# Stepwise changes to a nanobody against a BrnA family antitoxin

The target is a type II toxin-antitoxin system BrnA family antitoxin from *Collinsella tanakaei*.

Target sequence: MTDIVLSGEEFDELVDNGMDTTAFIDWPAFEELDPRYKQTRRISVDVPLSLQLRLDAAAERRGVTRQSLIKMWLTDCLDADDDRRAKIEVERARARVRMQSMAKRTAGPQRDDAEEQA

Starting nanobody, numbered sequentially along the chain: QVQLVESGGGVVQPGRSLRLSCAASGSVRFISASGWYRQAPGKQRELVASIYDPPGTANYADSVKGRFTISRDNSKNTMYLQMNSLKPEDTAVYYCYAKIVLNGDPDHPETGHYWGQGTQVTVSS

Backbone model:
Amino acid sequence: MTDIVLSGEEFDELVDNGMDTTAFIDWPAFEELDPRYKQTRRISVDVPLSLQLRLDAAAERRGVTRQSLIKMWLTDCLDADDDRRAKIEVERARARVRMQSMAKRTAGPQRDDAEEQA
Amino acid sequence: QVQLVESGGGVVQPGRSLRLSCAASGSVRFISASGWYRQAPGKQRELVASIYDPPGTANYADSVKGRFTISRDNSKNTMYLQMNSLKPEDTAVYYCYAKIVLNGDPDHPETGHYWGQGTQVTVSS
């Protein structure tokens, strides 16, 4: 969930000026187009017994398996992280565009001093 | 089948408070994420507040921070938005949103995204 208000035209302008777009990837849509990214991969993580017991209890309260809860919570955390990063990237890119506009205005319509060389 | 039902909107004077409620009914196992959006006339819909499961991290729009509080009662599958110190600029239709895990196979839980119908909040003298 994000509070960014951004038109397609502004999005394109910000990207043209170096905005990182990785936080804007629509992963469900990308996985639909390339099914290799839906394939399950096993990863191994050593956790303290206390964390395992907490995960088991949390999963039981919710009526899901520990494995399913872990996947859901990791997805939710990464989505929230993407939303925060997207906001930061937009703010940075807008500032960069603003600074470029100010630089053009201070450089101004330069009197072409090369014309004095005639 | 899941429905989100909003309530608590209305017309109030500036400086007053309202509490919005959003109850989820149907095949709800639990709510994994929830939030409130609002849309004022002529403006785009904006996120007001959000909260994820596990609870403990709430996020707020800058314009409401310190005045609004999002909370949940998981035993009732209900979330709330407490709106204090209301201002005319808070006038909008407020929509609840929830990502809900449905009843079903615990090994392959299905999730869905649900929206309420909206409730009008009007702050005016």
């Amino acid at each position: 969930m994000t509070d960014i208000v951004l038109s397609g035209e502004e999005f394109d302008e910000l990207v043209d000026n170096g905005m990182d777009t990785t936080a804007f990837i629509d992963w469900p849509a990308f996985e639909e187009l390339d099914p290799r990214y839906k394939q399950t991969r096993r990863i191994s993580v050593d956790v303290p017994l206390s964390l395992q017991l907490r995960l088991d209890a949390a999963a039981e309260r919710r009526g899901v398996t520990r494995q399913s809860l872990i996947k859901m919570w990791l997805t939710d955390c990464l989505d929230a992280d993407d939303d925060r990063r997207a906001k930061i990237e937009v703010e940075r890119a807008r500032a960069r565009v603003r600074m470029q506009s100010m630089a053009k205005r201070t450089a101004g319509p330069q009197r072409d001093d090369a014309e004095e060389q005639a | 089948q899941v429905q989100l039902v909003e309530s608590g909107g209305g017309v109030v004077q500036p400086g007053r408070s309202l509490r919005l409620s959003c109850a989820a009914s149907g095949s709800v196992r639990f709510i994994s994420a929830s939030g409130w959006y609002r849309q004022a006339p002529g403006k785009q819909r904006e996120l007001v507040a959000s909260i994820y499961d596990p609870p403990g991290t709430a996020n707020y729009a800058d314009s409401v921070k310190g005045r609004f509080t999002i909370s949940r009662d998981n035993s009732k599958n209900t979330m709330y938005l407490q709106m204090n110190s209301l201002k005319p600029e808070d006038t909008a239709v407020y929509y609840c949103y929830a990502k809900i895990v449905l009843n079903g196979d615990p090994d392959h839980p299905e999730t869905g995204h649900y929206w309420g119908q909206g409730t009008q909040v009007t702050v005016s003298s």

Every structure and binding verdict here is computed, not measured.

## Step 1: Ser32Ala

Ser32, in the nanobody's CDR1, only grazes target Asp76. Changing it to alanine leaves predicted binding about the same, so the starting nanobody remains the template, the best design so far. Ala32 makes no steady contact, suggesting that the serine hydroxyl contributes little.

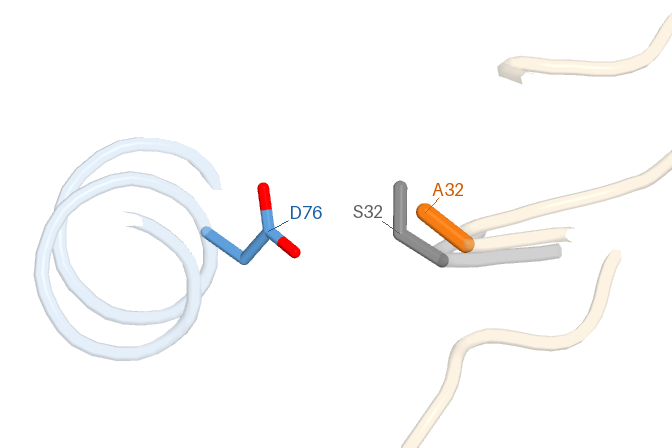
Ser32Ala beside target Asp76, with the old side chain in gray, the new one in orange and the target in blue. Here and below, any dashes link polar atoms that lie close in one sampled model; the discussion ignores those that don't recur across predictions.

## Step 2: Arg29Asn and Ser32Pro

In CDR1, Arg29 lies against target Arg62 and Gly63 and hydrogen-bonds to the Gly63 backbone, while Ser32 brushes Asp76. The pair is predicted to bind far more weakly and is dropped. No reliable bound arrangement emerges. Asparagine may lack arginine's reach, or proline may distort the loop.

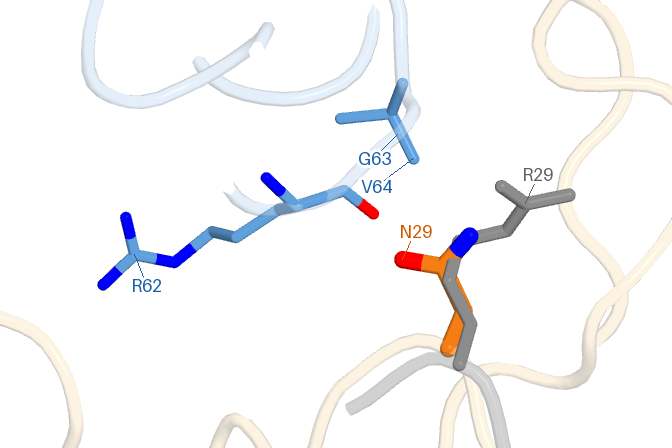
Arg29Asn overlaid on the template's pose, with target Arg62, Gly63 and Val64.

## Step 3: Val101Phe

Val101 in CDR3 makes marginal contact with target Met72. The calculation strongly disfavors phenylalanine here, and valine stays. The variant's contacts are uncertain, but the ring may be too bulky for the site.

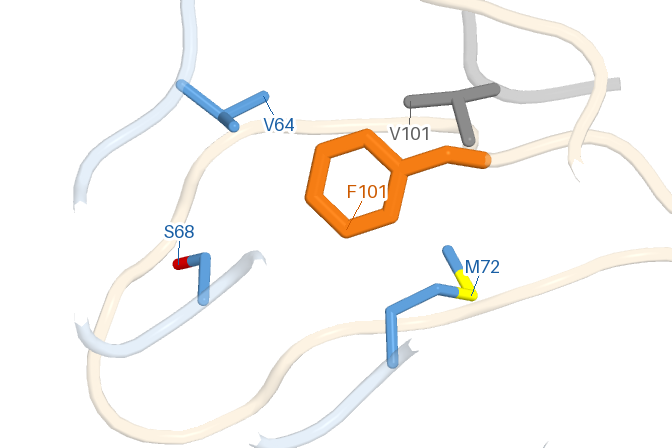
Val101Phe with target Val64, Ser68 and Met72.

## Step 4: Gly35Gln

Gly35 in CDR1 is just within reach of target Met1. Glutamine is predicted to diminish binding, so the template stands. The complex cannot be modelled confidently; perhaps there is little room for a side chain.

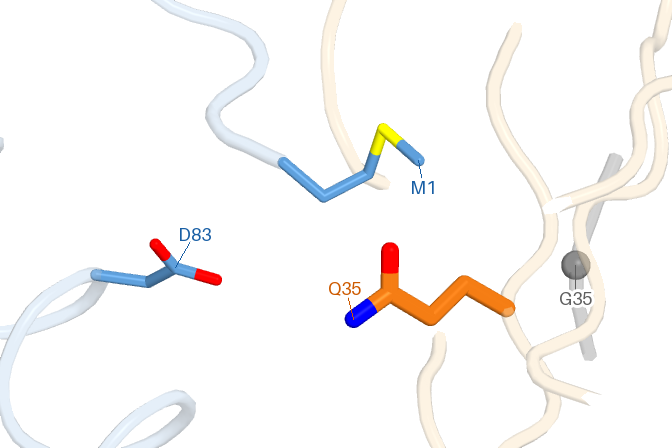
Gly35Gln with target Met1 and Asp83.

## Step 5: Phe30Gln

Phe30 in CDR1 rests against target Arg62 and Met72. The predicted effect of glutamine is strongly negative, and the change is discarded. Its placement is unclear, but a polar amide probably replaces the ring's broad nonpolar surface poorly.

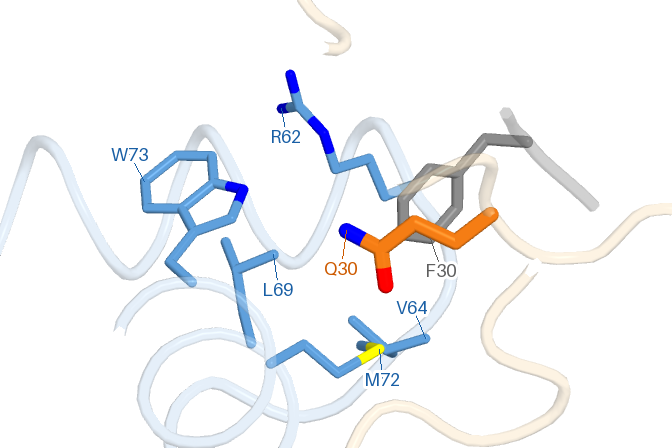
Phe30Gln overlaid on the template's pose, with target Arg62, Val64, Leu69, Met72 and Trp73.

## Step 6: Gly35Leu and Asp53Asn

Gly35 skims target Met1. Asp53, in CDR2, forms a salt bridge with target Arg62 and a backbone hydrogen bond to Trp73. Together the changes are predicted to diminish binding sharply, and neither is kept. With no dependable structure, crowding by leucine and loss of the negative charge both remain plausible causes.

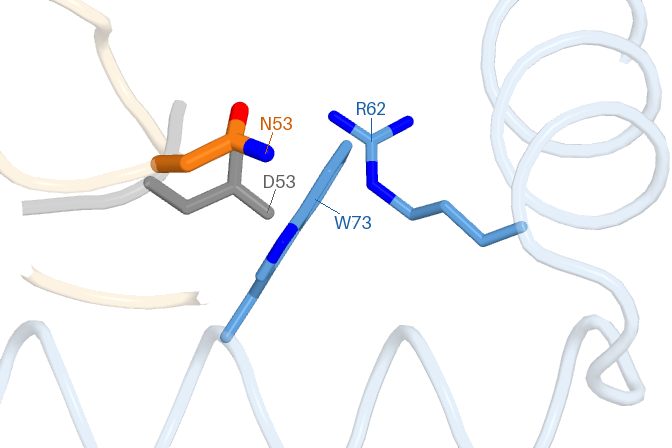
Asp53Asn with target Arg62 and Trp73.

## Step 7: Phe30Trp and Pro109Phe

Phe30 contacts target Arg62 and Met72, while Pro109 in CDR3 sits against target Val64 and Ser68. This variant is predicted to bind more weakly and is set aside. Its contacts are unresolved. Both side chains grow and CDR3 loses a stiffening proline, so bulk or loop shape could be responsible.

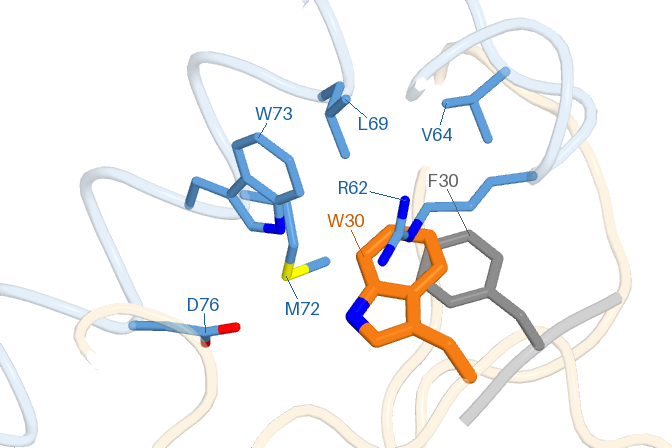
Phe30Trp with target Arg62, Val64, Leu69, Met72, Trp73 and Asp76.

## Step 8: Phe30Glu

Glutamate replaces the Phe30 ring that meets target Arg62 and Met72. It is heavily disfavored by the calculation, leaving the template unchanged. No trustworthy pose results. Although an acid could in principle pair with Arg62, this site seems to need nonpolar packing, as glutamine also suggests.

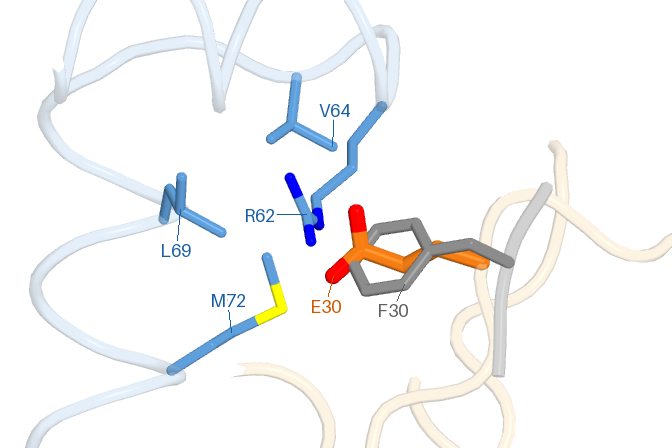
Phe30Glu overlaid on the template's pose, with target Arg62, Val64, Leu69 and Met72.

## Step 9: Arg29Ser and Asp53Asn

Arg29 touches target Arg62 and Gly63, and Asp53 bonds to target Arg62 and Trp73. Predicted binding is much weaker, so both changes are dropped. The new arrangement is uncertain. The pair may loosen the hold around Arg62, though neither change is tested alone.

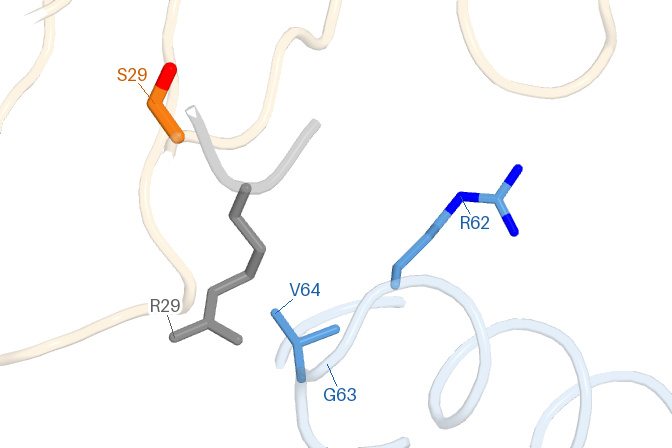
Arg29Ser overlaid on the template's pose, with target Arg62, Gly63 and Val64.

## Step 10: Arg29Phe and Phe30Trp

These CDR1 neighbors both lean on target Arg62, with Arg29 also reaching Gly63 and Phe30 reaching Met72. The predicted effect is negative, and the template stays. There is no reliable pose to inspect, but a phenylalanine side chain cannot hydrogen-bond to Gly63, which may matter.

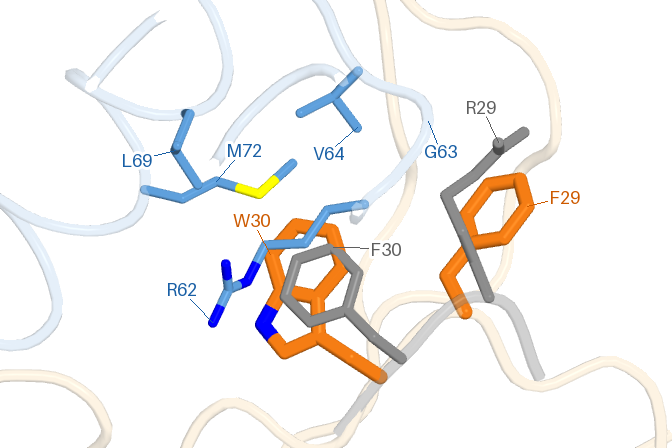
Arg29Phe and Phe30Trp with target Arg62, Gly63, Val64, Leu69 and Met72.

## Step 11: Gly35Glu and Ser50Val

Ser50 in CDR2 rests on target Met1, which Gly35 touches only lightly. The calculation disfavors this combination, and it is not carried forward. Its contacts cannot be assigned. Every variant replacing Gly35 has fared worse, consistent with limited space, although valine may contribute here.

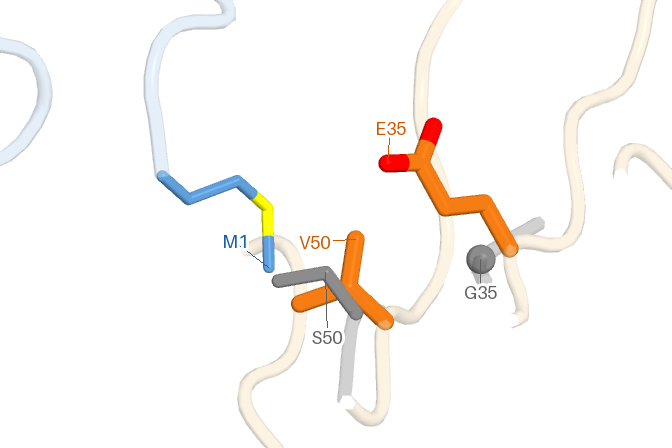
Gly35Glu and Ser50Val with target Met1.

## Step 12: Ser50Lys and Asp107Ser

Ser50 contacts target Met1. Asp107, in CDR3, lies against target Thr65 and makes a backbone hydrogen bond to Ser68. The pair is predicted to boost binding and becomes the template.

Lys50 forms salt bridges with target Asp3 and Asp83, while Ser107 keeps the Ser68 bond but loses the Thr65 contact. Nanobody Tyr37 switches from target Met1 to Asp3, gaining a hydrogen bond. Nanobody Tyr52 gives up its bond to Met1 and meets target Asp79, and nanobody Leu47 leaves target Thr2. A positive charge between two acids is the likeliest benefit, but the two changes are not separated.

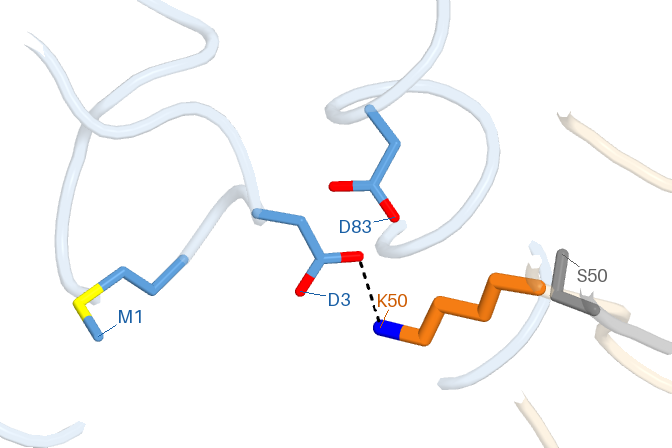
Ser50Lys with target Met1, Asp3 and Asp83.

## Step 13: Val101Ala and Pro106Gln

In this template's CDR3, Val101 presses against target Met72. Pro106 sits on target Val64 and shares a backbone-to-backbone hydrogen bond with Thr65. The changes have a large negative predicted effect and are discarded. The bound geometry is unclear; alanine may leave a gap, or losing proline may relax the loop.

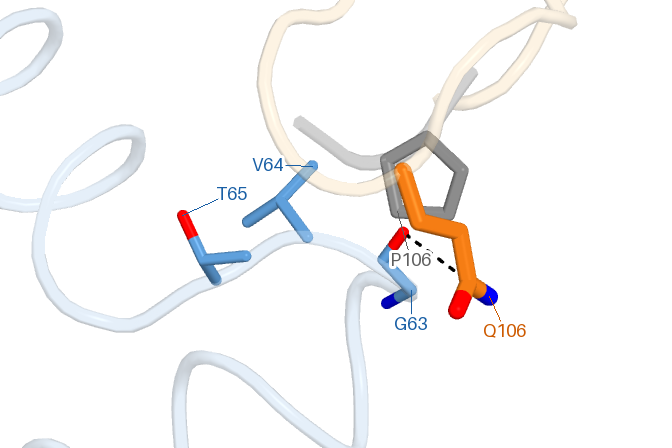
Pro106Gln with target Gly63, Val64 and Thr65.

## Step 14: Pro54Val

Pro54 in CDR2 lies against target Trp73. Valine is essentially neutral in the calculation, so proline stays in the template. Val54 keeps the Trp73 contact, suggesting that either small nonpolar residue fits. Nanobody Asp53 regains its salt bridge to target Arg62, with no evident net benefit.

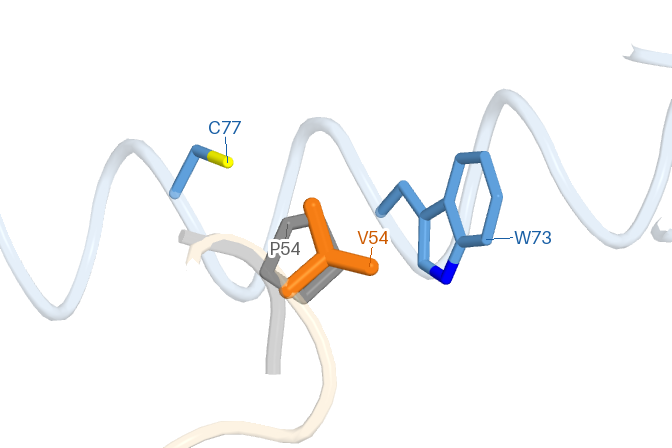
Pro54Val with target Trp73 and Cys77.

## Step 15: Phe30Trp

In the current template, Phe30 packs only against target Arg62. With tryptophan, the nanobody is predicted to bind more tightly, and this variant becomes the template.

Trp30 spans target Arg62, Val64, Leu69 and Met72, so the larger ring probably fills this mostly nonpolar patch better. Nanobody Arg29 shifts its packing from target Arg62 and Gly63 to Val64, while nanobody Pro54 and Pro55 pick up target Cys77 and Ala80, respectively. The losses in steps 7 and 10 may therefore reflect the accompanying changes or the earlier template.

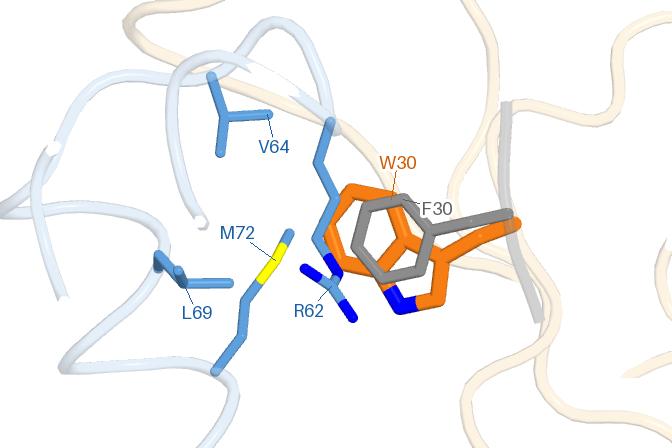
Phe30Trp with target Arg62, Val64, Leu69 and Met72.

## Step 16: Pro54Val and Pro55Val

In CDR2, Pro54 touches target Trp73 and Cys77, and Pro55 touches target Cys77 and Ala80. The double change is favored by the calculation and enters the template.

Val54 retains both partners, whereas Val55 merely grazes Ala80, so these contacts do not explain the gain. Removing adjacent prolines might let the loop settle differently. Pro54Val alone was neutral on a different template, which is not enough to credit Pro55Val.

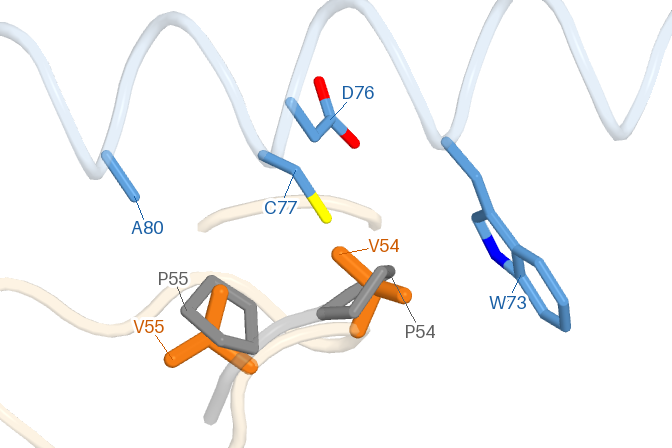
Pro54Val and Pro55Val with target Trp73, Asp76, Cys77 and Ala80.

## The final design

The best design carries Phe30Trp, Ser50Lys, Pro54Val, Pro55Val and Asp107Ser. It is predicted to bind far more tightly than the starting nanobody, with moderate confidence in the modelled interface.

Final sequence: QVQLVESGGGVVQPGRSLRLSCAASGSVRWISASGWYRQAPGKQRELVAKIYDVVGTANYADSVKGRFTISRDNSKNTMYLQMNSLKPEDTAVYYCYAKIVLNGDPSHPETGHYWGQGTQVTVSS

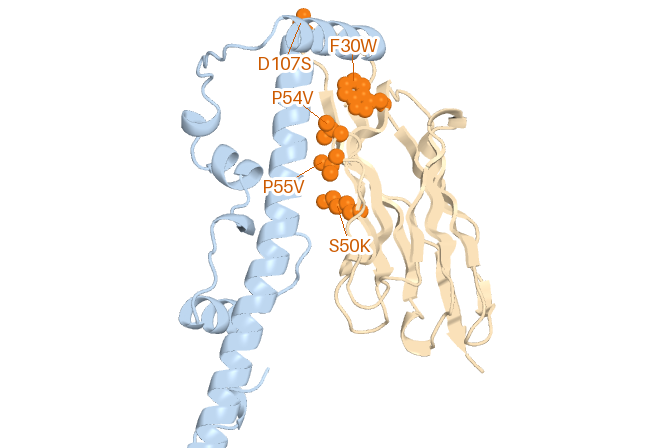
The final complex, with the target pale blue, the nanobody pale orange and the changed side chains as orange spheres.

## What this target wants from a binder

The predictions favor a large aromatic at nanobody position 30, preferably tryptophan, against target Arg62, Val64, Leu69 and Met72. Compact nonpolar residues complete the packing: nanobody Val101, Pro106 and Pro109 around target Val64, Ser68 and Met72, and Val54, introduced together with Val55, on target Trp73 and Cys77.

They also favor positive charges facing the target's acids, with Lys50 bridging Asp3 and Asp83 and Lys99 pairing with Asp76. Nanobody Tyr37 and Tyr52 add hydrogen bonds to Asp3 and Asp83, while Arg29, Pro106 and Ser107 bond to target Gly63, Thr65 and Ser68, respectively.

The calculations argue against glutamine or glutamate at nanobody position 30, phenylalanine at 101 and a sizeable side chain at 35. Replacing Arg29, Asp53, Pro106 or Pro109 also looks risky, although that evidence comes only from paired changes.